# Reading a Nanobody Interface on a YezG-Family Immunity Protein

## The opening complex

Our target is an immunity protein of the YezG family, from Oceanospirillales. Here is the chain, which may be one domain of a longer protein.

Target sequence: MDKTIDEVYASIGQQIAGAIKDYWSEAWLFVEFFEDAANFKGEYDSDSERKHYEVPDDVFDDFDVLYEITTEGGSNRWNRAKFTLYPDGKFNIDFQWDQALADEIAANS

The binder is a nanobody, a single antibody domain that reaches its target mainly through three loops, CDR1, CDR2 and CDR3. Numbers simply count along each chain as shown.

Starting binder sequence: QVQLQESGGGLVQAGGSLRLSCTTSGLTFLIIVLSWFRQAPGEEREFVGAINLLLDRTDYADSVKGRFTISRDNAKNTFYLQMNSLKTEDTAVYYCAADRLKPTDDPDDPDYWGQGTQVTVSS

Predicted starting complex, target first:
Amino acid sequence: MDKTIDEVYASIGQQIAGAIKDYWSEAWLFVEFFEDAANFKGEYDSDSERKHYEVPDDVFDDFDVLYEITTEGGSNRWNRAKFTLYPDGKFNIDFQWDQALADEIAANS
Amino acid sequence: QVQLQESGGGLVQAGGSLRLSCTTSGLTFLIIVLSWFRQAPGEEREFVGAINLLLDRTDYADSVKGRFTISRDNAKNTFYLQMNSLKTEDTAVYYCAADRLKPTDDPDDPDYWGQGTQVTVSS
């Protein structure tokens, strides 16, 4: 039932790779979390050209789980993430608190 | 729970061919690279070739390129190393390995290894 963080990362990485039909040298998933919504944007490089891919719906569920895991301690909230995938099976993930995004959300709620 | 078992090693004359098999169990969606390595006595283990499941492509060390081929049979949970035009320099213990999707700061070495199978190429 509960995925480990490694299982979540593997699911995200494989769904990114599966969504890209081209040869690619580096792929990204950019995430913005709002209180009750999220934006996902997929990009990749192919032959020095930056392209977009359609982010699979299952990634949304993976990021809900990831948010729960990474914020369970309560001290390190984030509202932006960047997942970087390399073709050799390596990845990085960067989490960010963007205060401007948080202020915009608060002003519109 | 990932387990790998090599088979198919043996003695073969130079110029001959041999096919190694790696039977896998417990492979989950976590595993994205399946590979072959080899080690001669007193030497470091060296990369032979791999299949990358993210790109569905193979890659080979220069020393075996054009002579060795990796293939898979997913129905049998097995991947293969077809070795042609064998040379005495190919004599080694051959290992199959598997690796998961992992962070860039983790070691490059595969997480899971088989026990090895001896290949001996005589002149």
């Amino acid at each position: 039932m509960d995925k480990t963080i490694d299982e979540v990362y593997a699911s995200i990485g494989q769904q990114i790779a599966g969504a890209i039909k081209d040869y690619w040298s580096e792929a990204w998933l950019f995430v913005e979390f709002f209180e009750d919504a999220a934006n996902f944007k997929g990009e990749y490089d192919s032959d020095s050209e930056r392209k977009h891919y359609e982010v699979p719906d299952d990634v949304f569920d993976d990021f809900d789980v990831l948010y729960e895991i990474t914020t369970e301690g309560g001290s390190n909230r984030w509202n932006r993430a960047k997942f970087t995938l390399y073709p050799d099976g390596k990845f990085n993930i960067d989490f960010q608190w963007d205060q401007a995004l948080a202020d915009e959300i608060a002003a519109n709620s | 729970q990932v387990q790998l078992q090599e088979s198919g090693g043996g003695l073969v004359q130079a110029g001959g061919s041999l096919r190694l098999s790696c039977t896998t169990s417990g492979l989950t969606f976590l595993i994205i690279v399946l590979s072959w390595f080899r080690q001669a006595p007193g030497e470091e283990r060296e990369f032979v070739g791999a299949i990358n499941l993210l790109l569905d492509r193979t890659d080979y060390a220069d020393s075996v390129k054009g002579r060795f081929t990796i293939s898979r049979d997913n129905a049998k949970n097995t991947f293969y190393l077809q070795m042609n035009s064998l040379k005495t320099e190919d004599t080694a213990v051959y290992y199959c390995a598997a690796d998961r999707l992992k962070p860039t700061d983790d070691p490059d070495d595969p997480d899971y290894w088989g026990q090895g199978t001896q290949v001996t190429v005589s002149s």

Every structure here, and every verdict on whether a mutation helps, hurts or changes nothing, comes from computation, not from the bench.

Let's see how the starting design sits. In the model, CDR3 runs along a strand of the target. Binder K102 pairs backbone to backbone with target G89 and F91, and binder T104 does the same with F91, while its side chain hydrogen-bonds to target N92. Beside them, binder L101 rests against target G13 and F91, P103 covers F91, and D108 forms a salt bridge with target K90.

CDR1 lies over a target helix, with F29 against E7, A10, S11 and Q14. CDR2 reaches the end of that helix and a nearby loop: L54 meets target Q14 and A17, L55 meets W24 and P87, and R57 lies against Y23.

Each round changes the best design so far, which I'll call the reference. Try to guess each result before I give it.

## The first loop, and two charged positions

We begin in CDR1 with I31V. The calculation finds it neutral, and the reference stays as it is. Binder I31 has no lasting contact with the target, and neither does V31. Trading one apolar side chain for a slightly smaller one, away from the target, probably gives the interface little to notice.

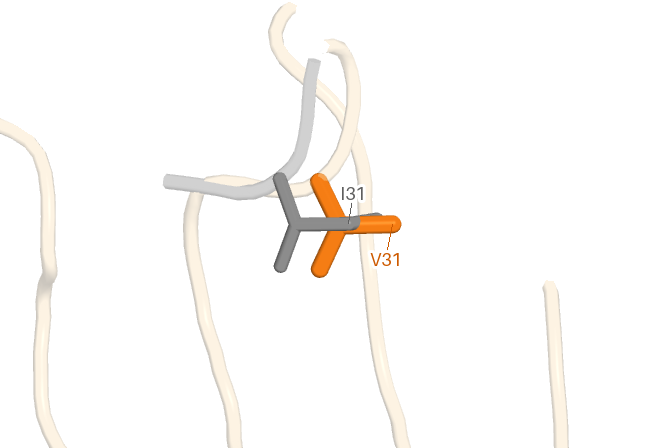
Close-up of I31V, with the old side chain gray and the new one orange; target residues are blue in these views, but none is close enough to be drawn here. Throughout, dashed lines are the polar contacts of just the one model drawn; the text counts only contacts that most of the models share.

The next round pairs R57K in CDR2 with D106R in CDR3. Together they are strongly disfavored by the calculation, so the reference is kept. Before the change, binder R57 lies against target Y23, and D106 only grazes target K90. Afterwards the model can't place the binder reliably, so there are no new contacts to read. Putting a positive arginine near the positive K90 may cause repulsion, but the pair doesn't tell us which mutation does the damage.

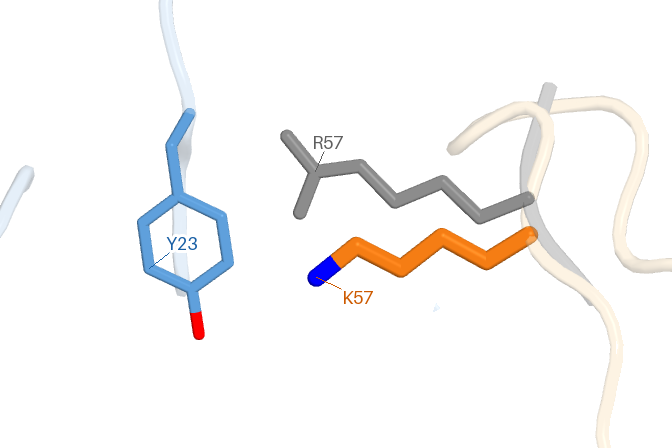
Close-up of R57K, with target residue Y23 drawn.

## The start of the third loop, and the first loop again

Now L101N, in CDR3. It is expected to be a much weaker binder, and we stay with the reference. The leucine sits against target G13 and the aromatic ring of F91. With asparagine, the modelled pose is no longer trustworthy. A likely reason is polarity: an amide is a poor replacement for an apolar side chain against an apolar ring.

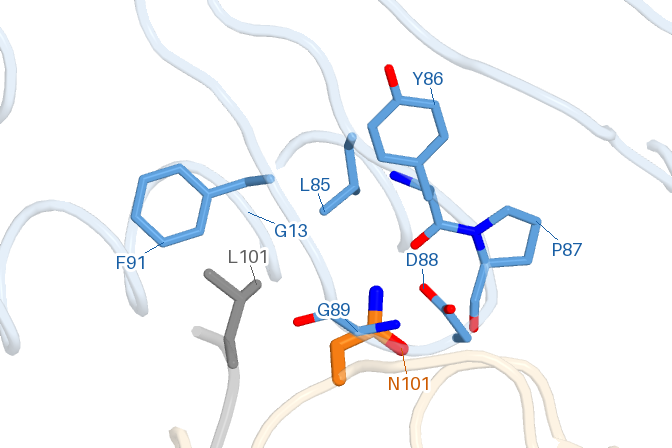
Close-up of L101N, the variant laid onto the earlier design's pose, with target residues G13, L85, Y86, P87, D88, G89 and F91 drawn.

Back in CDR1, two mutations arrive together, L30F and I32Y. The pair is predicted to destabilize the complex, and the reference doesn't change. In the reference, binder L30 touches target E7 and I32 touches target G89. The variant has no dependable pose to compare. Both new side chains are larger aromatics, which may be hard to accommodate here, but we can't say which of the two matters more.

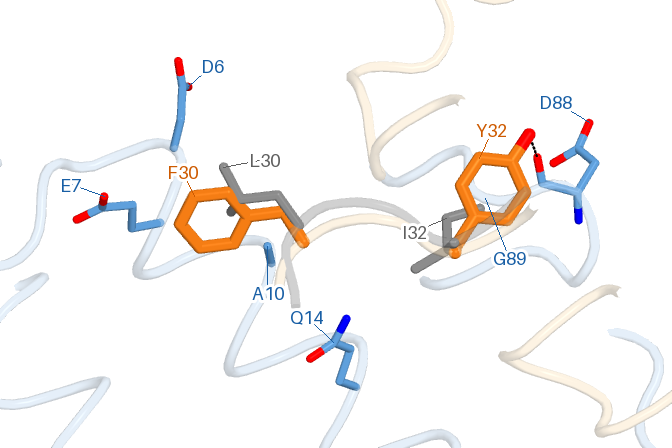
Close-up of L30F and I32Y, with target residues D6, E7, A10, Q14, D88 and G89 drawn.

## The stretch of the third loop beside the strand

This round takes two neighbors down to glycine, P103G and T104G. The calculation disfavors the pair heavily, and the reference is retained. Binder P103 covers target F91. T104 touches Y86, K90 and N92, hydrogen-bonds to N92, and pairs through its backbone with F91. Glycine has no side chain to replace the proline's apolar contact or the threonine's hydrogen bond, which probably contributes. The model of the variant is too uncertain to show what survives, and the two losses aren't separated.

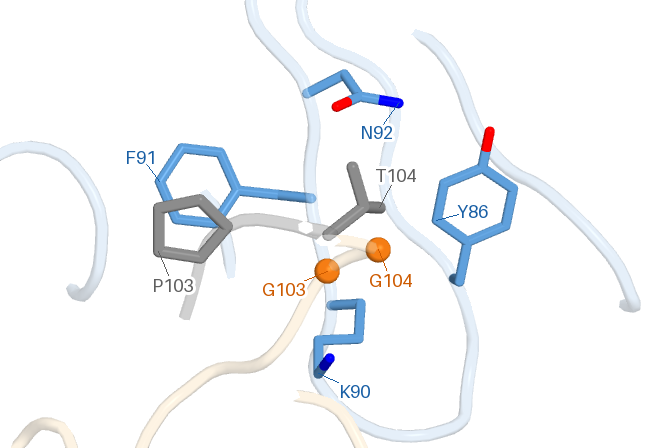
Close-up of P103G and T104G, the variant laid onto the earlier design's pose, with target residues Y86, K90, F91 and N92 drawn.

P103V tests the proline by itself. It is computed to be highly unfavorable, so P103 remains. Valine is apolar too, so losing apolar character can't be the explanation. Proline's rigid ring may be what suits this spot against target F91, although the variant's unreliable pose offers no contacts to confirm that.

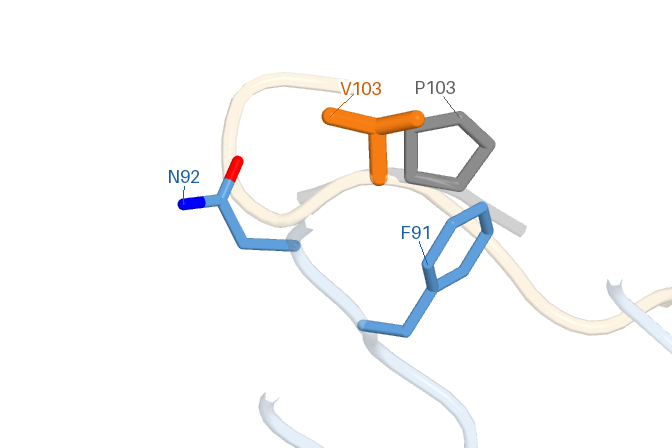
Close-up of P103V, with target residues F91 and N92 drawn.

## Under the first loop, and the apolar side of the third

V33I adds a single carbon in CDR1. It is favored by the calculation, and it becomes the new reference. The local contact hardly changes: both valine and isoleucine just brush target D88. Elsewhere, binder L101 now also reaches target A10. The slightly larger apolar side chain may help the loops settle, but the contacts explain only a little of the gain.

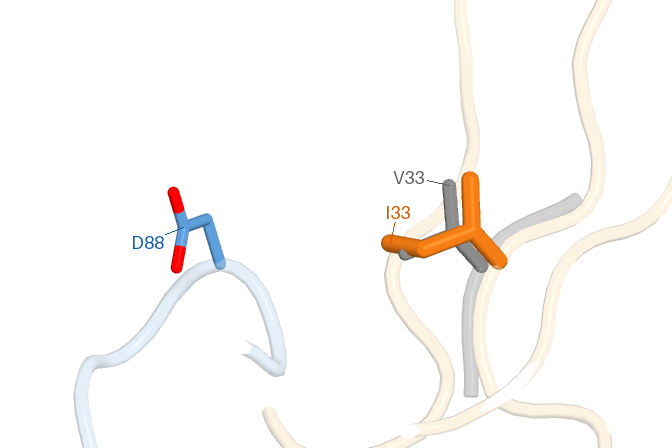
Close-up of V33I, with target residue D88 drawn.

On that design we try L101F. It is predicted to bind about as well as the reference, so the leucine stays. The new ring reaches much further, touching target Y9, A10, G13, F83, L85, G89 and F91, where leucine meets only A10, G13 and F91. Meanwhile, binder K102 loses its backbone hydrogen bond with target G89. Perhaps the wider apolar contact and the lost hydrogen bond roughly cancel.

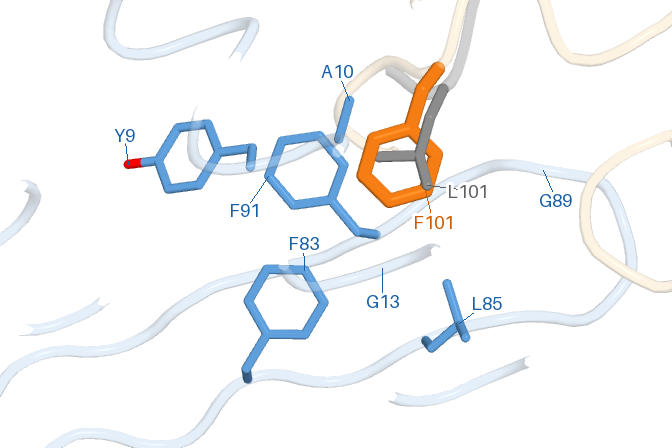
Close-up of L101F, with target residues Y9, A10, G13, F83, L85, G89 and F91 drawn.

## The charged flanks of the third loop

D99R reverses a charge near the start of CDR3. It is predicted to stabilize the complex by a large margin, and it is carried forward as the new reference. D99 has no lasting contact with the target. R99 hydrogen-bonds to the backbone of target D88 and G89 and lies along K90. Binder R100 also gains a salt bridge with target D6, and I32 settles against G89. A positive side chain plausibly suits the neighborhood of acidic D88 better than a negative one does.

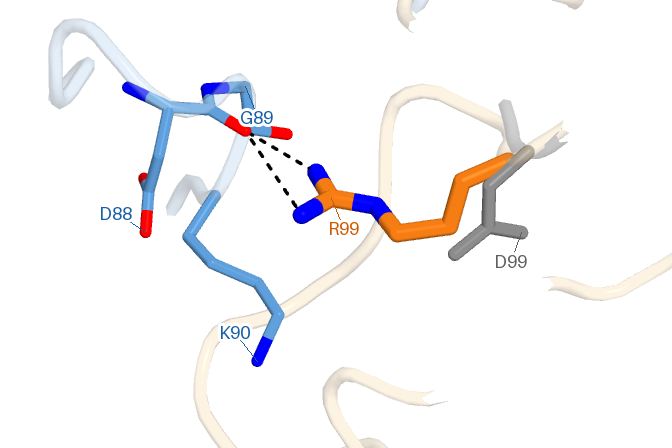
Close-up of D99R, with target residues D88, G89 and K90 drawn.

At the other end of CDR3 comes D108W. It is expected to be a far weaker binder, and the reference holds. Here D108 has a mixed position: it forms a salt bridge with target K90 but also sits close to D88, which carries the same charge. Tryptophan touches both residues but can't form that salt bridge, and binder R100 loses its own with target D6. Losing charge pairing is the likeliest reason for the drop.

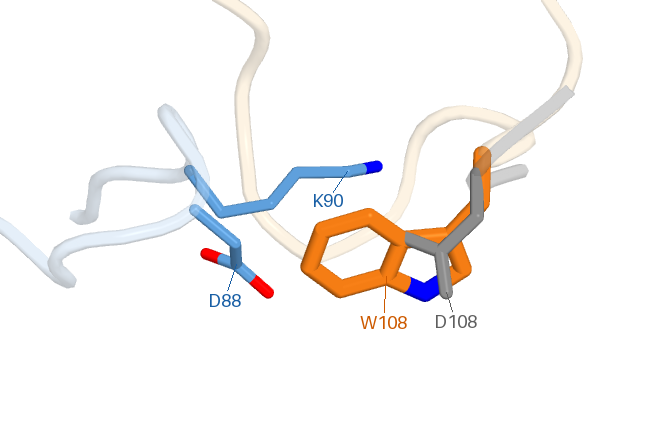
Close-up of D108W, with target residues D88 and K90 drawn.

## Where the second loop meets the helix, and the first loop's tip

In CDR2, L54V makes an apolar side chain shorter. The calculation puts it far below the reference, which we keep. Binder L54 touches target Q14 and A17, whereas V54 touches A17 and W24. Other contacts go too: binder L30 with target E7, R100 with D6, and L101 with Y9. Valine is still apolar, so the problem may be size, with the shorter side chain filling the site less well.

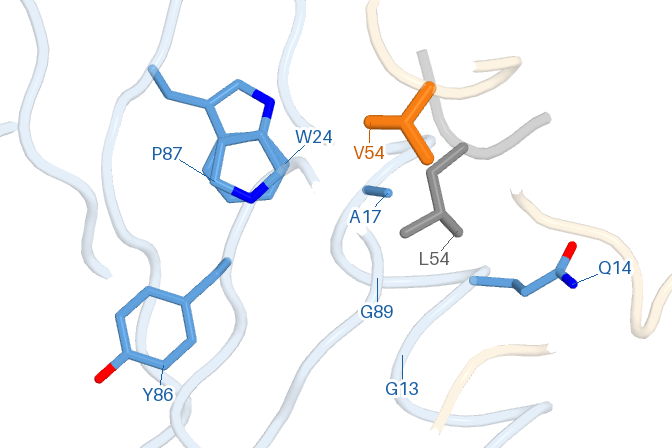
Close-up of L54V, with target residues G13, Q14, A17, W24, Y86, P87 and G89 drawn.

I32T returns us to CDR1. It is disfavored by the calculation, and I32 stays in the reference. Curiously, threonine still rests against target G89, just as isoleucine does. The losses lie elsewhere: binder R99 gives up its hydrogen bond to the G89 backbone and its contact with K90, and L54 leaves Q14. Threonine's polar hydroxyl may be less welcome here than a purely apolar side chain.

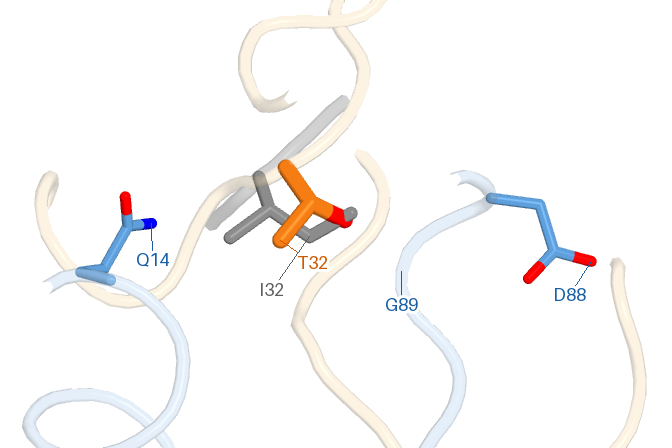
Close-up of I32T, with target residues Q14, D88 and G89 drawn.

The following round combines I32A with L101F. The pair is predicted to stabilize the complex, and both mutations enter the reference. A32 only grazes target D88 and G89. F101 lies against A10, G13, Q14, L85, G89 and F91, while binder I33 now meets D88 and L54 gains W24 and P87. There are costs, because R99 loses its hydrogen bond to G89, R100 its salt bridge with D6, and L54 its contact with Q14. The broad apolar face of phenylalanine may help, but the credit belongs to the pair. L101F looked neutral alone, though that was before D99R.

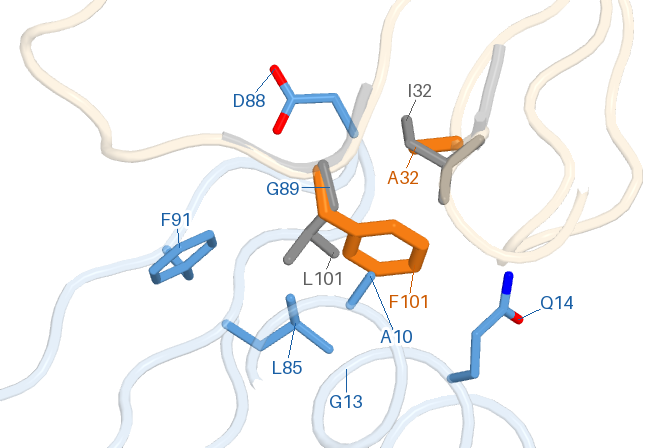
Close-up of I32A and L101F, with target residues A10, G13, Q14, L85, D88, G89 and F91 drawn.

## Backbone contacts and an aromatic ring

D106N, in CDR3, removes a negative charge. It is computed to be neither favorable nor unfavorable, so D106 stays. The binder's backbone at this position hydrogen-bonds to target K90, and it does so with either residue. Since that contact doesn't depend on the side chain, the flat result is unsurprising.

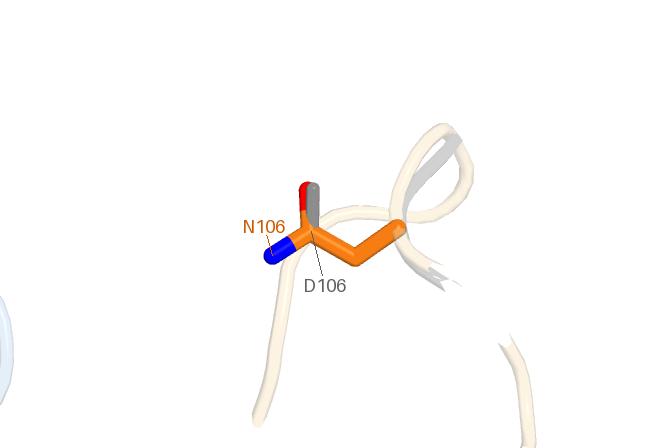
Close-up of D106N, with no target residue close enough to be drawn.

F29R replaces a ring in CDR1 with a long positive side chain. Its predicted binding matches the reference, and the phenylalanine is kept. F29 touches target E7 and A10, and those contacts go, but the backbone hydrogen bond to Q14 remains. Binder L30 gains D6 and L54 gains G89, while L54 loses W24 and L55 loses Y23. The small gains and losses may simply balance.

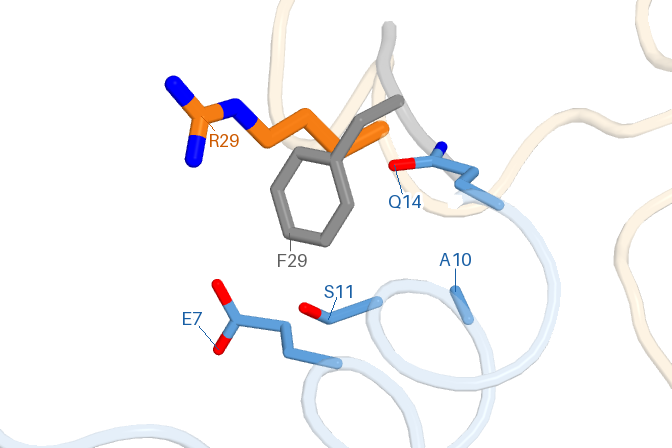
Close-up of F29R, with target residues E7, A10, S11 and Q14 drawn.

F101Y adds just one hydroxyl to the CDR3 ring. It is predicted to destabilize the complex severely, and F101 remains. Tyrosine keeps target A10, Q14 and G89 but loses G13, L85 and F91. Further away, binder L27 leaves E7, L54 leaves W24 and L55 leaves Y23. A polar hydroxyl probably sits badly in this largely apolar site, in line with the poor result for asparagine.

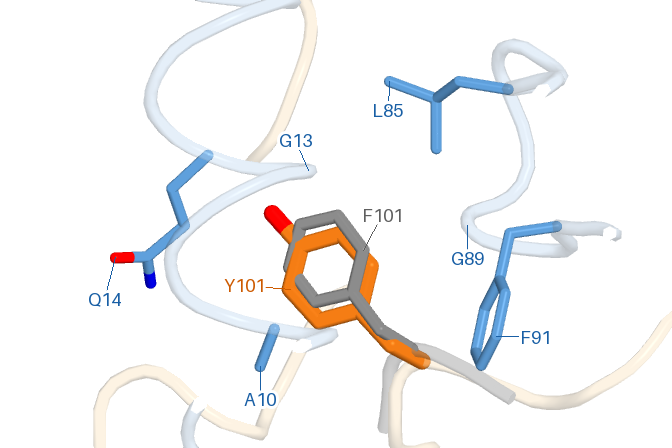
Close-up of F101Y, with target residues A10, G13, Q14, L85, G89 and F91 drawn.

## The second loop, and both of its neighbors

L54F takes the CDR2 leucine in the larger direction. It is expected to be a weaker binder, and the reference is unchanged. Leucine touches target A17, W24, L85 and P87. Phenylalanine keeps A17 and P87 and picks up Q14, but loses W24 and L85, and binder L27 drops its contact with E7. The ring may be too bulky for a site that valine seems to underfill.

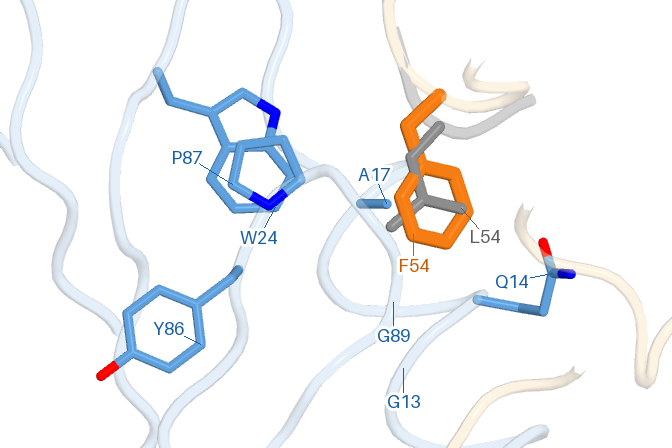
Close-up of L54F, with target residues G13, Q14, A17, W24, Y86, P87 and G89 drawn.

Next, F29D in CDR1 is joined by P103F in CDR3. The calculation strongly disfavors the pair, and neither is adopted. The whole binder shifts on the target. D29 loses every lasting contact, including the backbone hydrogen bond to Q14, and F103 merely skims G13 and L85 instead of covering F91. Binder L27, I33 and L54 lose E7, D88 and W24 respectively, though L54 gains Q14. An acid near target E7 may be repelled, but the pair can't separate that from the loss of a proline that already tolerated valine poorly.

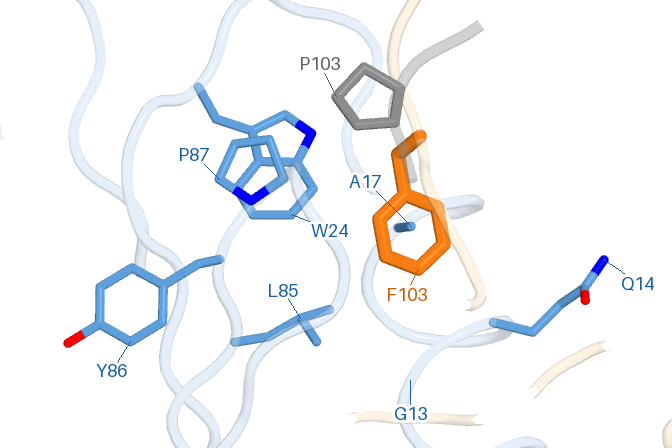
Close-up of P103F, the old binder laid onto the new pose, with target residues G13, Q14, A17, W24, L85, Y86 and P87 drawn.

R57F swaps a charged CDR2 side chain for an aromatic one. The calculation sees no real difference, so R57 stays. Both side chains lie against target Y23, and a flat ring plausibly does that job about as well as arginine.

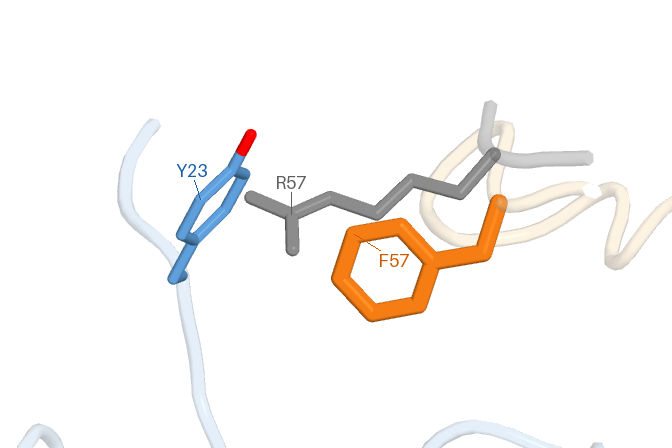
Close-up of R57F, with target residue Y23 drawn.

## The best design, and what this target wants

The best design overall is the reference that came out of the I32A and L101F round. It carries V33I, D99R, I32A and L101F, and it is predicted to bind far better than the starting design.

Final binder sequence: QVQLQESGGGLVQAGGSLRLSCTTSGLTFLIAILSWFRQAPGEEREFVGAINLLLDRTDYADSVKGRFTISRDNAKNTFYLQMNSLKTEDTAVYYCAARRFKPTDDPDDPDYWGQGTQVTVSS

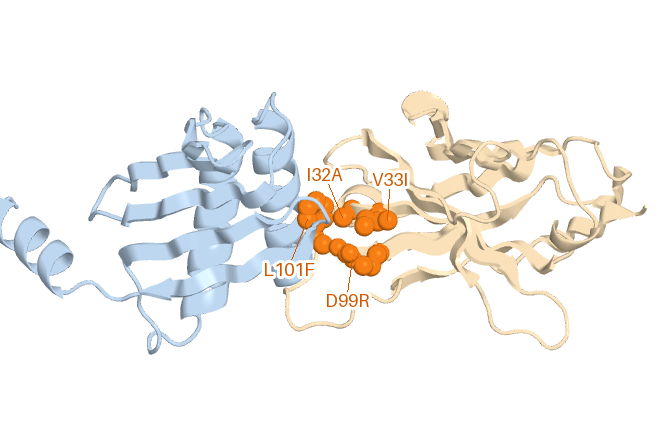
The whole final complex, with the target pale blue, the binder pale orange, and the side chains that differ from the start shown as orange spheres.

What do the predictions favor? At the center, position 101 wants a sizable, fully apolar side chain against target G13, L85 and F91. Leucine and phenylalanine both serve, while asparagine and tyrosine are heavily disfavored. Position 54 favors leucine, with valine and phenylalanine both scoring worse. Position 103 favors proline over target F91, since even valine is costly.

Charge matters at the flanks. Arginine at 99 suits the surroundings of target D88, and an acid at 108 suits K90. Between them, the backbone pairing of K102 and T104 with the target strand looks worth protecting, although T104 was changed only alongside P103.

In CDR1, isoleucine at 33 is favored. Alanine at 32 is acceptable alongside F101, threonine there is disfavored, and tyrosine is suspect only as part of a pair.

Positions 31, 57, 29 and 106 have more freedom, as I31V, R57F, F29R and D106N all come out neutral. That freedom may have limits: an acid at 29 and an arginine at 106 each appear in a failing pair, so caution is sensible there, not certainty. All of this is a computed picture, and whether any of these designs truly binds remains to be tested.